How does an antibody grip a patch of short strands and loops where glycine and alanine offer little besides backbone, and the side chains range from small and polar to aromatic and positively charged? That is the problem posed by this site on a polymer-forming cytoskeletal protein from Actinomycetes.

Target sequence: MRTENGKIENRTTLTEYLQLHGMWVGDCTVTHGAHLQLHGTITGDLTVGKGSTATVHGMVSGHLTAIGRVEVAGMVVGRATGGGLTVARGAHVGR

Starting antibody Fv: VH: EVQLVESGGGLVQPGGSLRLSCAASGFTLDDYFIHWVRKAPGKGLEWVARIDPDDGETRYADSVKGRFTISADTSKNTAYLQMNSLRAEDTAVYYCSRQDANGPRRFDYWGQGTLVTVSS VL: DIQMTQSPSSLSASVGDRVTITCRASQDIVDFLAWYQEKPGKAPKLLIYSADKLQSGVPSRFSGSRSGTDFTLTISSLQPEDFATYYCQQSINLPWTFGQGTKVEIK

Predicted complex (target, then binder):
Amino acid sequence: MRTENGKIENRTTLTEYLQLHGMWVGDCTVTHGAHLQLHGTITGDLTVGKGSTATVHGMVSGHLTAIGRVEVAGMVVGRATGGGLTVARGAHVGR
Amino acid sequence: EVQLVESGGGLVQPGGSLRLSCAASGFTLDDYFIHWVRKAPGKGLEWVARIDPDDGETRYADSVKGRFTISADTSKNTAYLQMNSLRAEDTAVYYCSRQDANGPRRFDYWGQGTLVTVSS
Amino acid sequence: DIQMTQSPSSLSASVGDRVTITCRASQDIVDFLAWYQEKPGKAPKLLIYSADKLQSGVPSRFSGSRSGTDFTLTISSLQPEDFATYYCQQSINLPWTFGQGTKVEIK
């Protein structure tokens, strides 16, 4: 199991499980059936591809595209779209 | 109807090799991850390997890394498990199963299994 | 790796009994949990996916529930064809891991 409390830089894809308490700098694409458990921040856009999943307790500073299943319990500053999207009571999703 | 049919099991000595096949019918591999799962005598189920047939990306359990290779031939609609350097603990019934890459995570169809026995 | 601990390892029951099997995950797996039934000489059969969703073609006497990292499979009224071994399986992270199984036997 992978847990990250610091910064992740110079990566654009996630292909394995990650529990992130720190920061993903830039855009993140979750693919190949990976799961992102986000407690920290994605500073760019988050895209969750087919077969992949995420739980957003922290923040996505950009847009969220949920092709795979994503539950938002924290904040998405930008738009959140996609057929896999679920927004929990009390979550904040921008315009 | 959807079917997965495993073949290629048998008796082999330790250190030997076998190649298992998983022939799919009723669906094409394009939208599915294909997995191998095994059940050793008197033991539970253990995940072994996965392939994404679209780009050939593979994943392996630590217990088989370096010894087993999963592959797929989409033109034959068939997945394979090449098993090298076999050990007694690899003795099991081997199942292939599919996971819809576009749906909930589940093994919705399994083959009937093929028995691999590793014994001197 | 995520460990899945099933309880009990085996049980004896009569036709008509309510049967409950539990499964605990070693870490948060959200609802990425499936239940399978295995009978001797047959492939495993999917019963429940996403913790509480009934697979198509599975009788409604089967149900699943979640409380945190504890998951439950319930058979509301056991039938003769339900004597089998049951496995839970997490699918949040590879390797996808199974519980050790629960054998349901006729009393």

All structures and binding effects here come from computation, not measurement. Numbering is sequential along each chain. Antibody residues are marked HC (heavy chain) or LC (light chain); unmarked residues are the target's. The starting design is our first running best.

## Candidate 1

HC R50V with HC D54F sends predicted binding sharply downward. Beforehand, HC Arg50 hydrogen-bonds to the His32 backbone and HC Asp54 forms a salt bridge with Lys50. The variant cannot be placed reliably. Hydrophobic side chains can supply neither CDR-H2 interaction, a plausible cause.

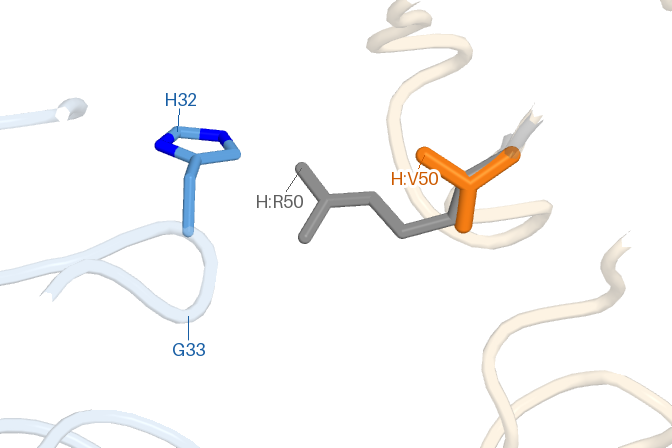
HC R50V laid onto the earlier pose near His32 and Gly33, with the old side chain gray, the new one orange and target residues blue. Here and below, any dashes link polar atoms that lie close in one sampled model; the text follows the consensus of the predictions, so the two can differ.

## Candidate 2

Here's the takeaway for LC Q27L with LC N93K: predicted binding improves. In CDR-L1, LC Gln27 only grazes Tyr17, whereas leucine rests against Arg2. In CDR-L3, lysine keeps asparagine's packing on Tyr17. The added leucine contact may explain the gain, although HC Ala101 stops packing against Lys50. Both mutations carry forward.

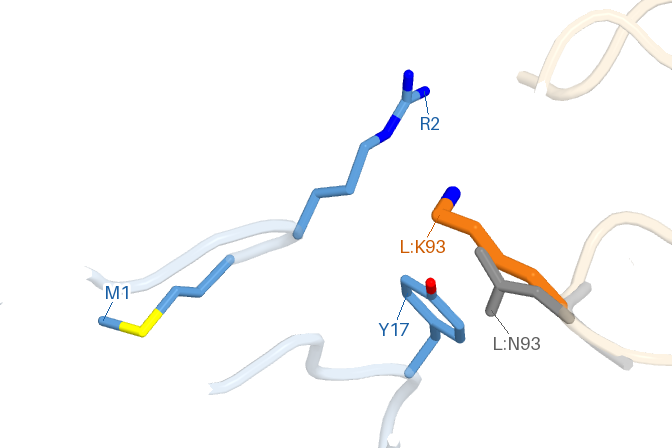
LC N93K beside Met1, Arg2 and Tyr17.

## Candidate 3

With HC R50K and HC E57D applied, binding is expected to be reduced. HC Asp57 still lies against His32, but HC Lys50 loses arginine's backbone hydrogen bond and merely brushes His32 and Gly33. Both charges are conserved, so reach and geometry probably matter.

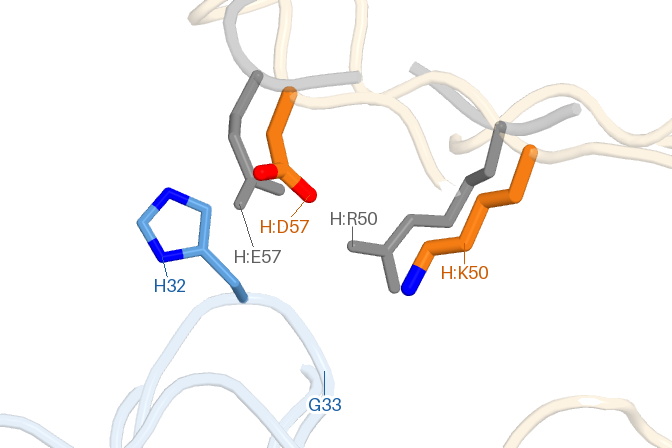
HC R50K and HC E57D near His32 and Gly33.

## Candidate 4

HC D31W and HC R105Q, when placed in the running best, shift predicted binding very unfavorably, leaving no dependable pose. HC Asp31 in CDR-H1 has no steady contact to lose. HC Arg105 in CDR-H3, however, hydrogen-bonds to the backbones of Gly33, Ala34 and Gly51, and both bonds to and packs against Thr53. Shorter, neutral glutamine probably cannot span this network, though the tryptophan may also contribute.

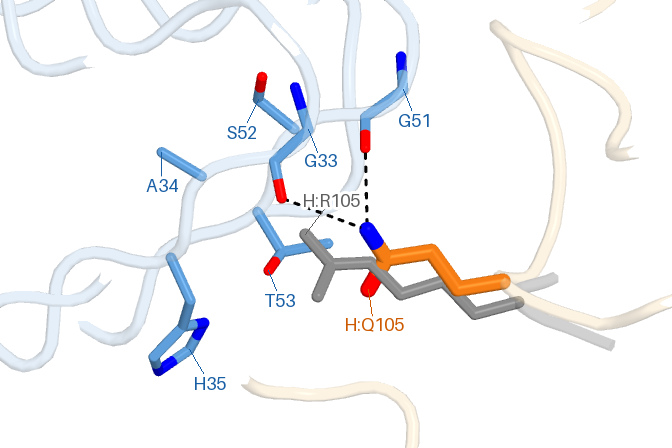
HC R105Q among Gly33, Ala34, Gly51 and Thr53.

## Candidate 5

For HC R59Y with LC L27F, the predicted direction is downward. Tyrosine preserves the CDR-H2 hydrogen bond to the Thr15 backbone, but phenylalanine gives up leucine's contact with Arg2. Elsewhere, the salt bridge from HC Asp54 to Lys50 and the CDR-H3 bonds to Gly51 disappear. New contacts with His32 and Lys50 apparently do not compensate.

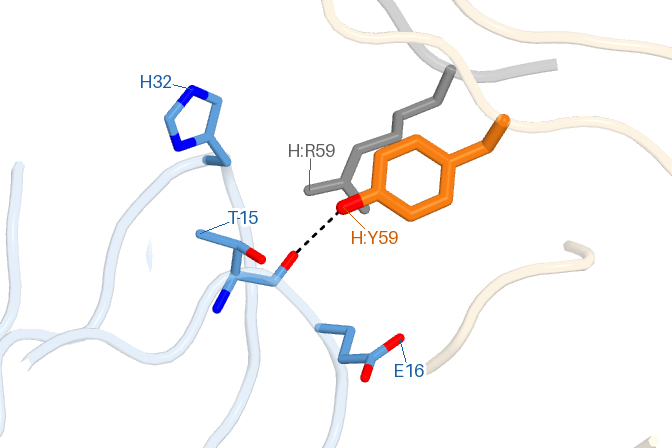
HC R59Y near Thr15, Glu16 and His32.

## Candidate 6

The takeaway for HC A101V with HC N102R is that modelled binding improves. HC Val101 keeps the backbone-to-backbone bond with Gly51 and adds packing against Lys50 and Gly51, suggesting that its branched side chain fills spare room. HC position 102 trades a faint contact with Lys50 for one with Ile67. Meanwhile, HC Phe33 meets Gly51 and HC Asp52 pairs with Lys50, while HC Asp55 loses its bond to His32. We keep both mutations.

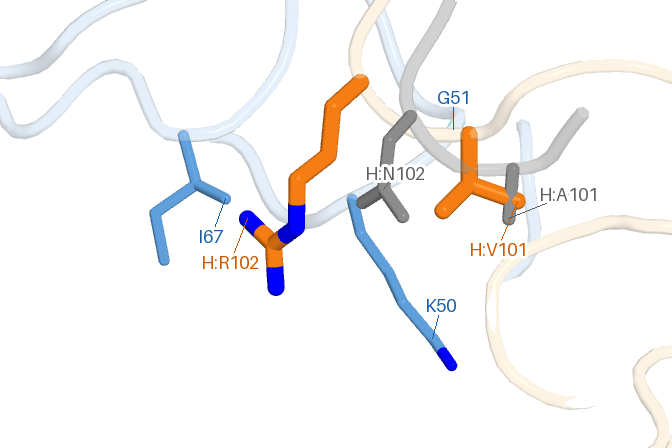
HC A101V and HC N102R with Lys50, Gly51 and Ile67.

## Candidate 7

With HC V101W and HC R105E applied, predicted binding is greatly reduced, and no trustworthy pose emerges. Glutamate cannot donate the hydrogen bonds that arginine makes to Gly33, Ala34 and Gly51. Tryptophan may also be too large for valine's place against Lys50 and Gly51.

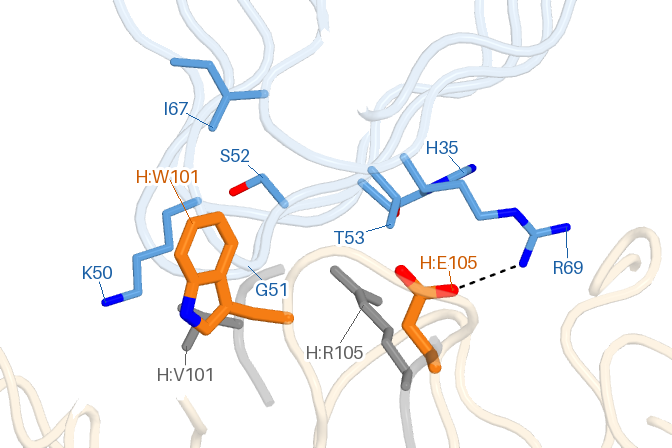
HC R105E and HC V101W near Lys50, Gly51, Thr53 and Arg69.

## Candidate 8

HC D55E and LC D28E leave predicted binding about where it was. Both acids stay peripheral: the HC residue's glancing contact moves from His32 to Lys50, and the LC residue's from Gln37 to Tyr17. HC Arg105 loses its bond to Thr53 without evident net cost. The running best is unchanged.

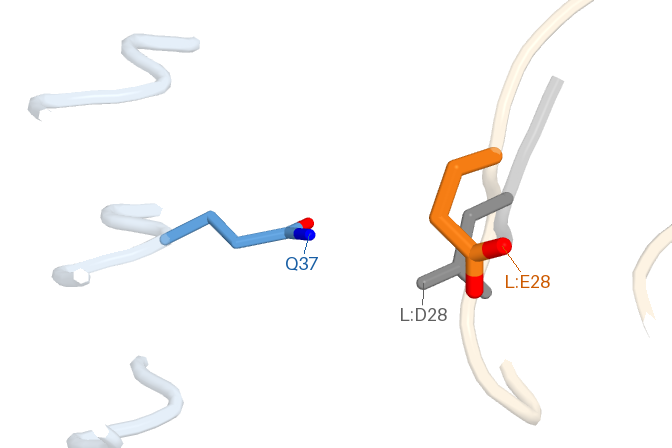
LC D28E beside Gln37.

## Candidate 9

For HC R59S with LC D28Y, computed binding heads steeply downward. HC Arg59 originally bonds to the Thr15 backbone and LC Asp28 skims Gln37; the variant's placement is uncertain. Serine may be too short for a bond that both arginine and tyrosine can make, or the new LC ring may fit poorly.

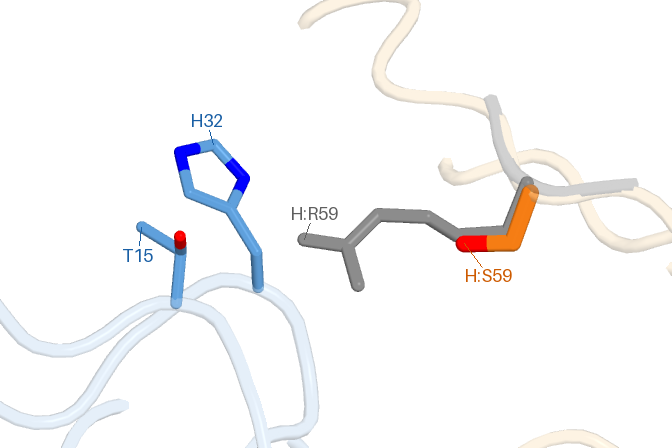
HC R59S laid onto the earlier pose near Thr15 and His32.

## Candidate 10

Here's the takeaway for HC F33W with HC R102H: predicted binding improves. In CDR-H1, HC Phe33 packs only against Gly51, whereas tryptophan covers His32, Gly33, Lys50 and Gly51. Glycines let a broad ring approach the backbone, which may explain the benefit. HC position 102 stays marginal, brushing Lys50 instead of Ile67. Both mutations join the running best.

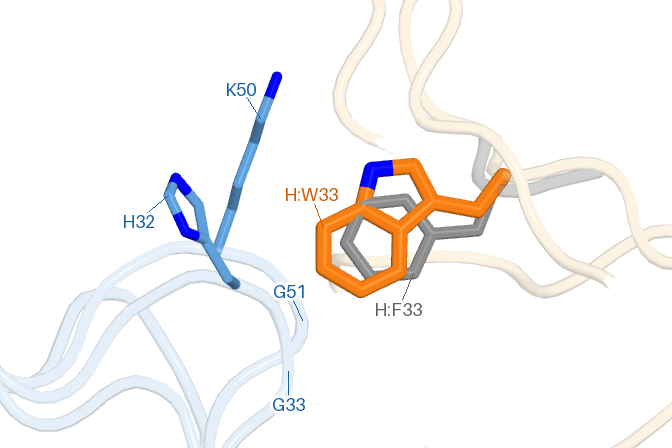
HC F33W with His32, Gly33, Lys50 and Gly51.

## Candidate 11

With HC D30S and LC V30I applied, modelled binding is reduced. HC position 30 has no stable contact before or after. LC Val30 lightly touches Gln37 and Thr55, isoleucine also grazes His35, and HC Pro104 gains packing against Arg69. These contacts do not explain the decline.

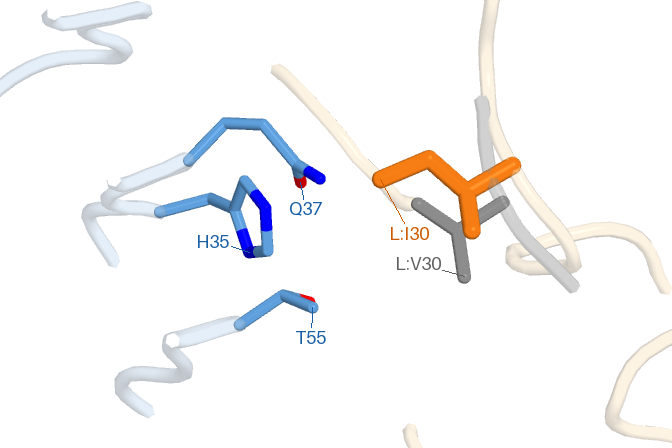
LC V30I near His35, Gln37 and Thr55.

## Candidate 12

HC D30S and HC Q99T, when placed in the running best, shift predicted binding favorably. Neither new residue holds a steady contact, and HC Gln99's slight touch on Gly51 disappears. LC Asp28 gains a hydrogen bond to Gln37, while HC Trp33 loses its packing on His32, and Lys50 loses its bridge to HC Asp52 and packing with HC Val101. The benefit may be indirect, perhaps through loop shape. Both mutations carry forward.

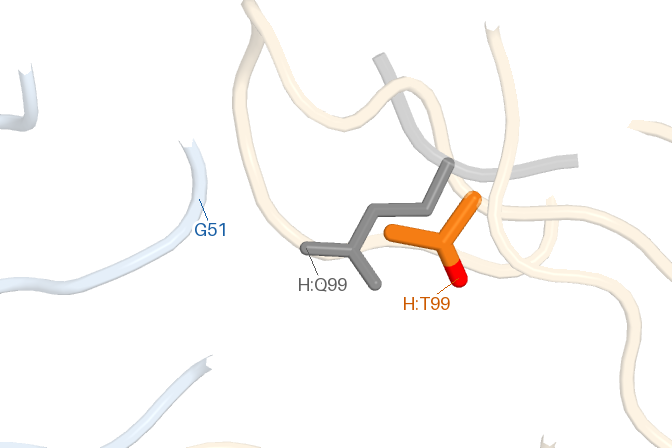
HC Q99T near Gly51.

## Candidate 13

LC D31N with LC I92E drives predicted binding far downward, with no reliable pose. Asparagine removes the charge behind LC Asp31's salt bridge to Arg69. Glutamate puts a charge where LC Ile92 nestles against Tyr17 and His35, and shielding a carboxylate from water is costly. Either could be responsible.

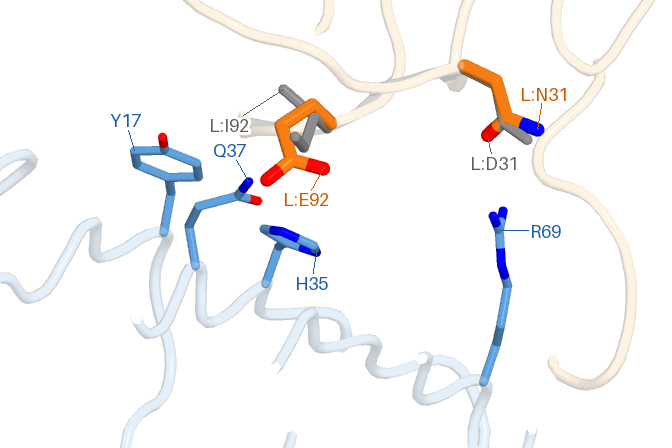
LC I92E and LC D31N laid onto the earlier pose near Tyr17, His35 and Arg69.

## Candidate 14

The takeaway for HC R105P with LC D28V is that computed binding deteriorates severely. Proline sits against Thr53 but cannot donate arginine's bonds to Gly33 and Gly51. Valine loses LC Asp28's bond to Gln37, only skimming it and Tyr17. The His32 and Lys50 contacts lost in candidate 12 return, but seem a poor substitute.

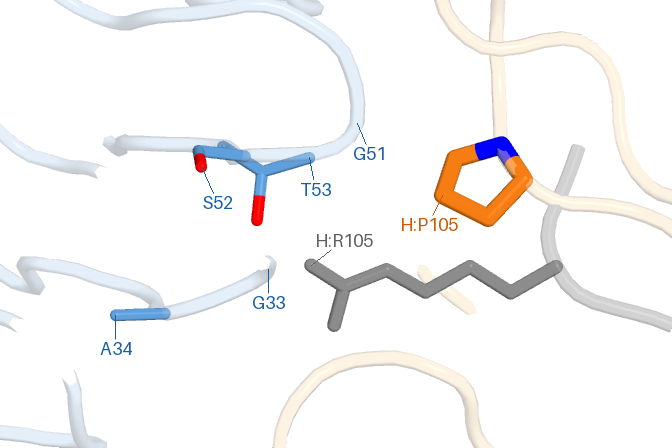
HC R105P near Gly33, Gly51 and Thr53.

## Candidate 15

With HC D54G and HC R105P applied, binding is expected to be much reduced. Glycine abandons the Lys50 salt bridge, proline again exchanges backbone bonds for Thr53 packing, and the pose shifts. Every replacement of HC Arg105 so far accompanies a large loss, which implicates it without isolating it.

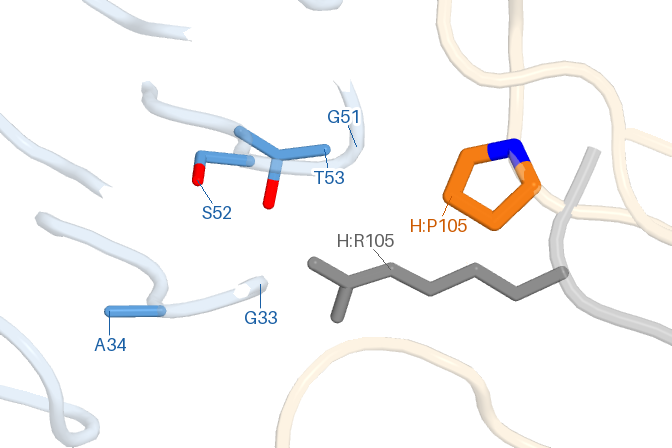
HC R105P with Gly33, Ala34, Gly51, Ser52 and Thr53.

## Candidate 16

HC H102E and LC D31W shift modelled binding very unfavorably. Glutamate packs against Lys50, which histidine only grazes, and HC Val101 regains packing there. Tryptophan lies against Thr55, Arg69 and Glu71 but forfeits aspartate's salt bridge to Arg69. Together with candidate 13, this suggests that the charge pair matters more than added surface.

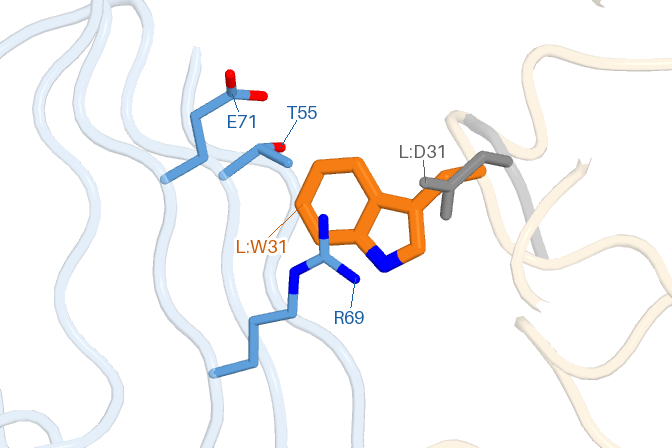
LC D31W beside Thr55, Arg69 and Glu71.

## Candidate 17

For HC R50N with LC F32N, the predicted direction is sharply downward, and the complex cannot be modelled with confidence. Asparagine is probably too short for HC Arg50's bond to the His32 backbone, and too small and polar to replace the LC Phe32 ring against His35 and Thr53.

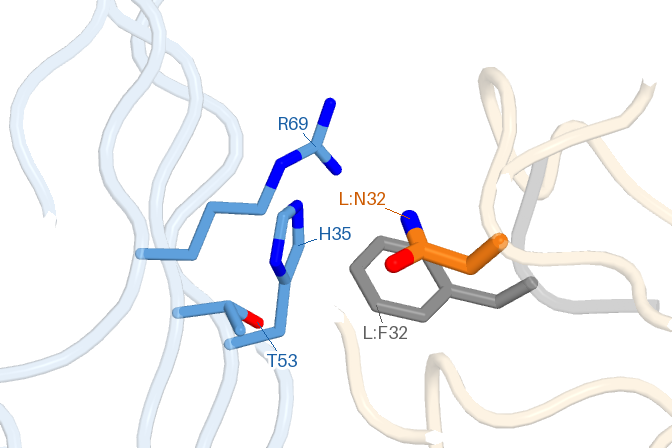
LC F32N near His35, Thr53 and Arg69.

## The resulting design

Candidate 12 is the overall best, with a confidently modelled interface and far better predicted binding than the start. It carries HC D30S, F33W, Q99T, A101V and N102H, plus LC Q27L and N93K.

Final sequence: VH: EVQLVESGGGLVQPGGSLRLSCAASGFTLSDYWIHWVRKAPGKGLEWVARIDPDDGETRYADSVKGRFTISADTSKNTAYLQMNSLRAEDTAVYYCSRTDVHGPRRFDYWGQGTLVTVSS VL: DIQMTQSPSSLSASVGDRVTITCRASLDIVDFLAWYQEKPGKAPKLLIYSADKLQSGVPSRFSGSRSGTDFTLTISSLQPEDFATYYCQQSIKLPWTFGQGTKVEIK

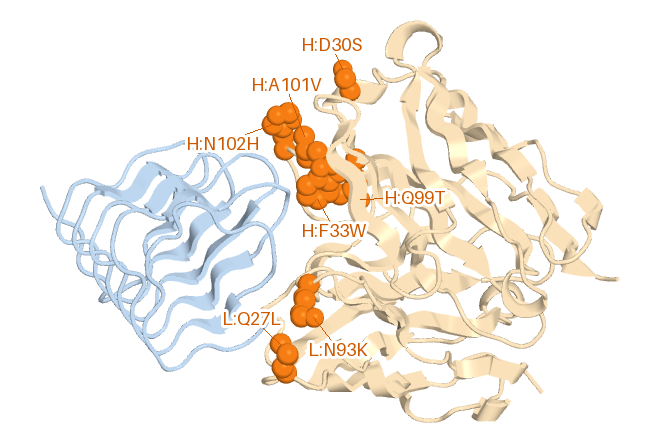
The final complex, with the target pale blue, the antibody pale orange and side chains that differ from the start as orange spheres.

## What this target wants

Because mutations come in pairs, single-position preferences remain inferences. The predictions favor long hydrogen-bond donors directed at target backbone: HC Arg105 to Gly33 and Gly51, HC Arg50 to His32, and HC Arg59 to Thr15. They also favor acids opposite the positive charges, with HC Asp54 facing Lys50 and LC Asp31 facing Arg69.

Around these anchors, they favor fitted packing: broad HC Trp33 over the glycines, compact HC Val101 with its backbone bonded to Gly51, aromatic LC Phe32 against His35 and Thr53, and hydrophobic LC Ile92 against Tyr17 and His35. They disfavor shortening the arginines, making the LC packing residues polar, and trading a salt bridge for bulk.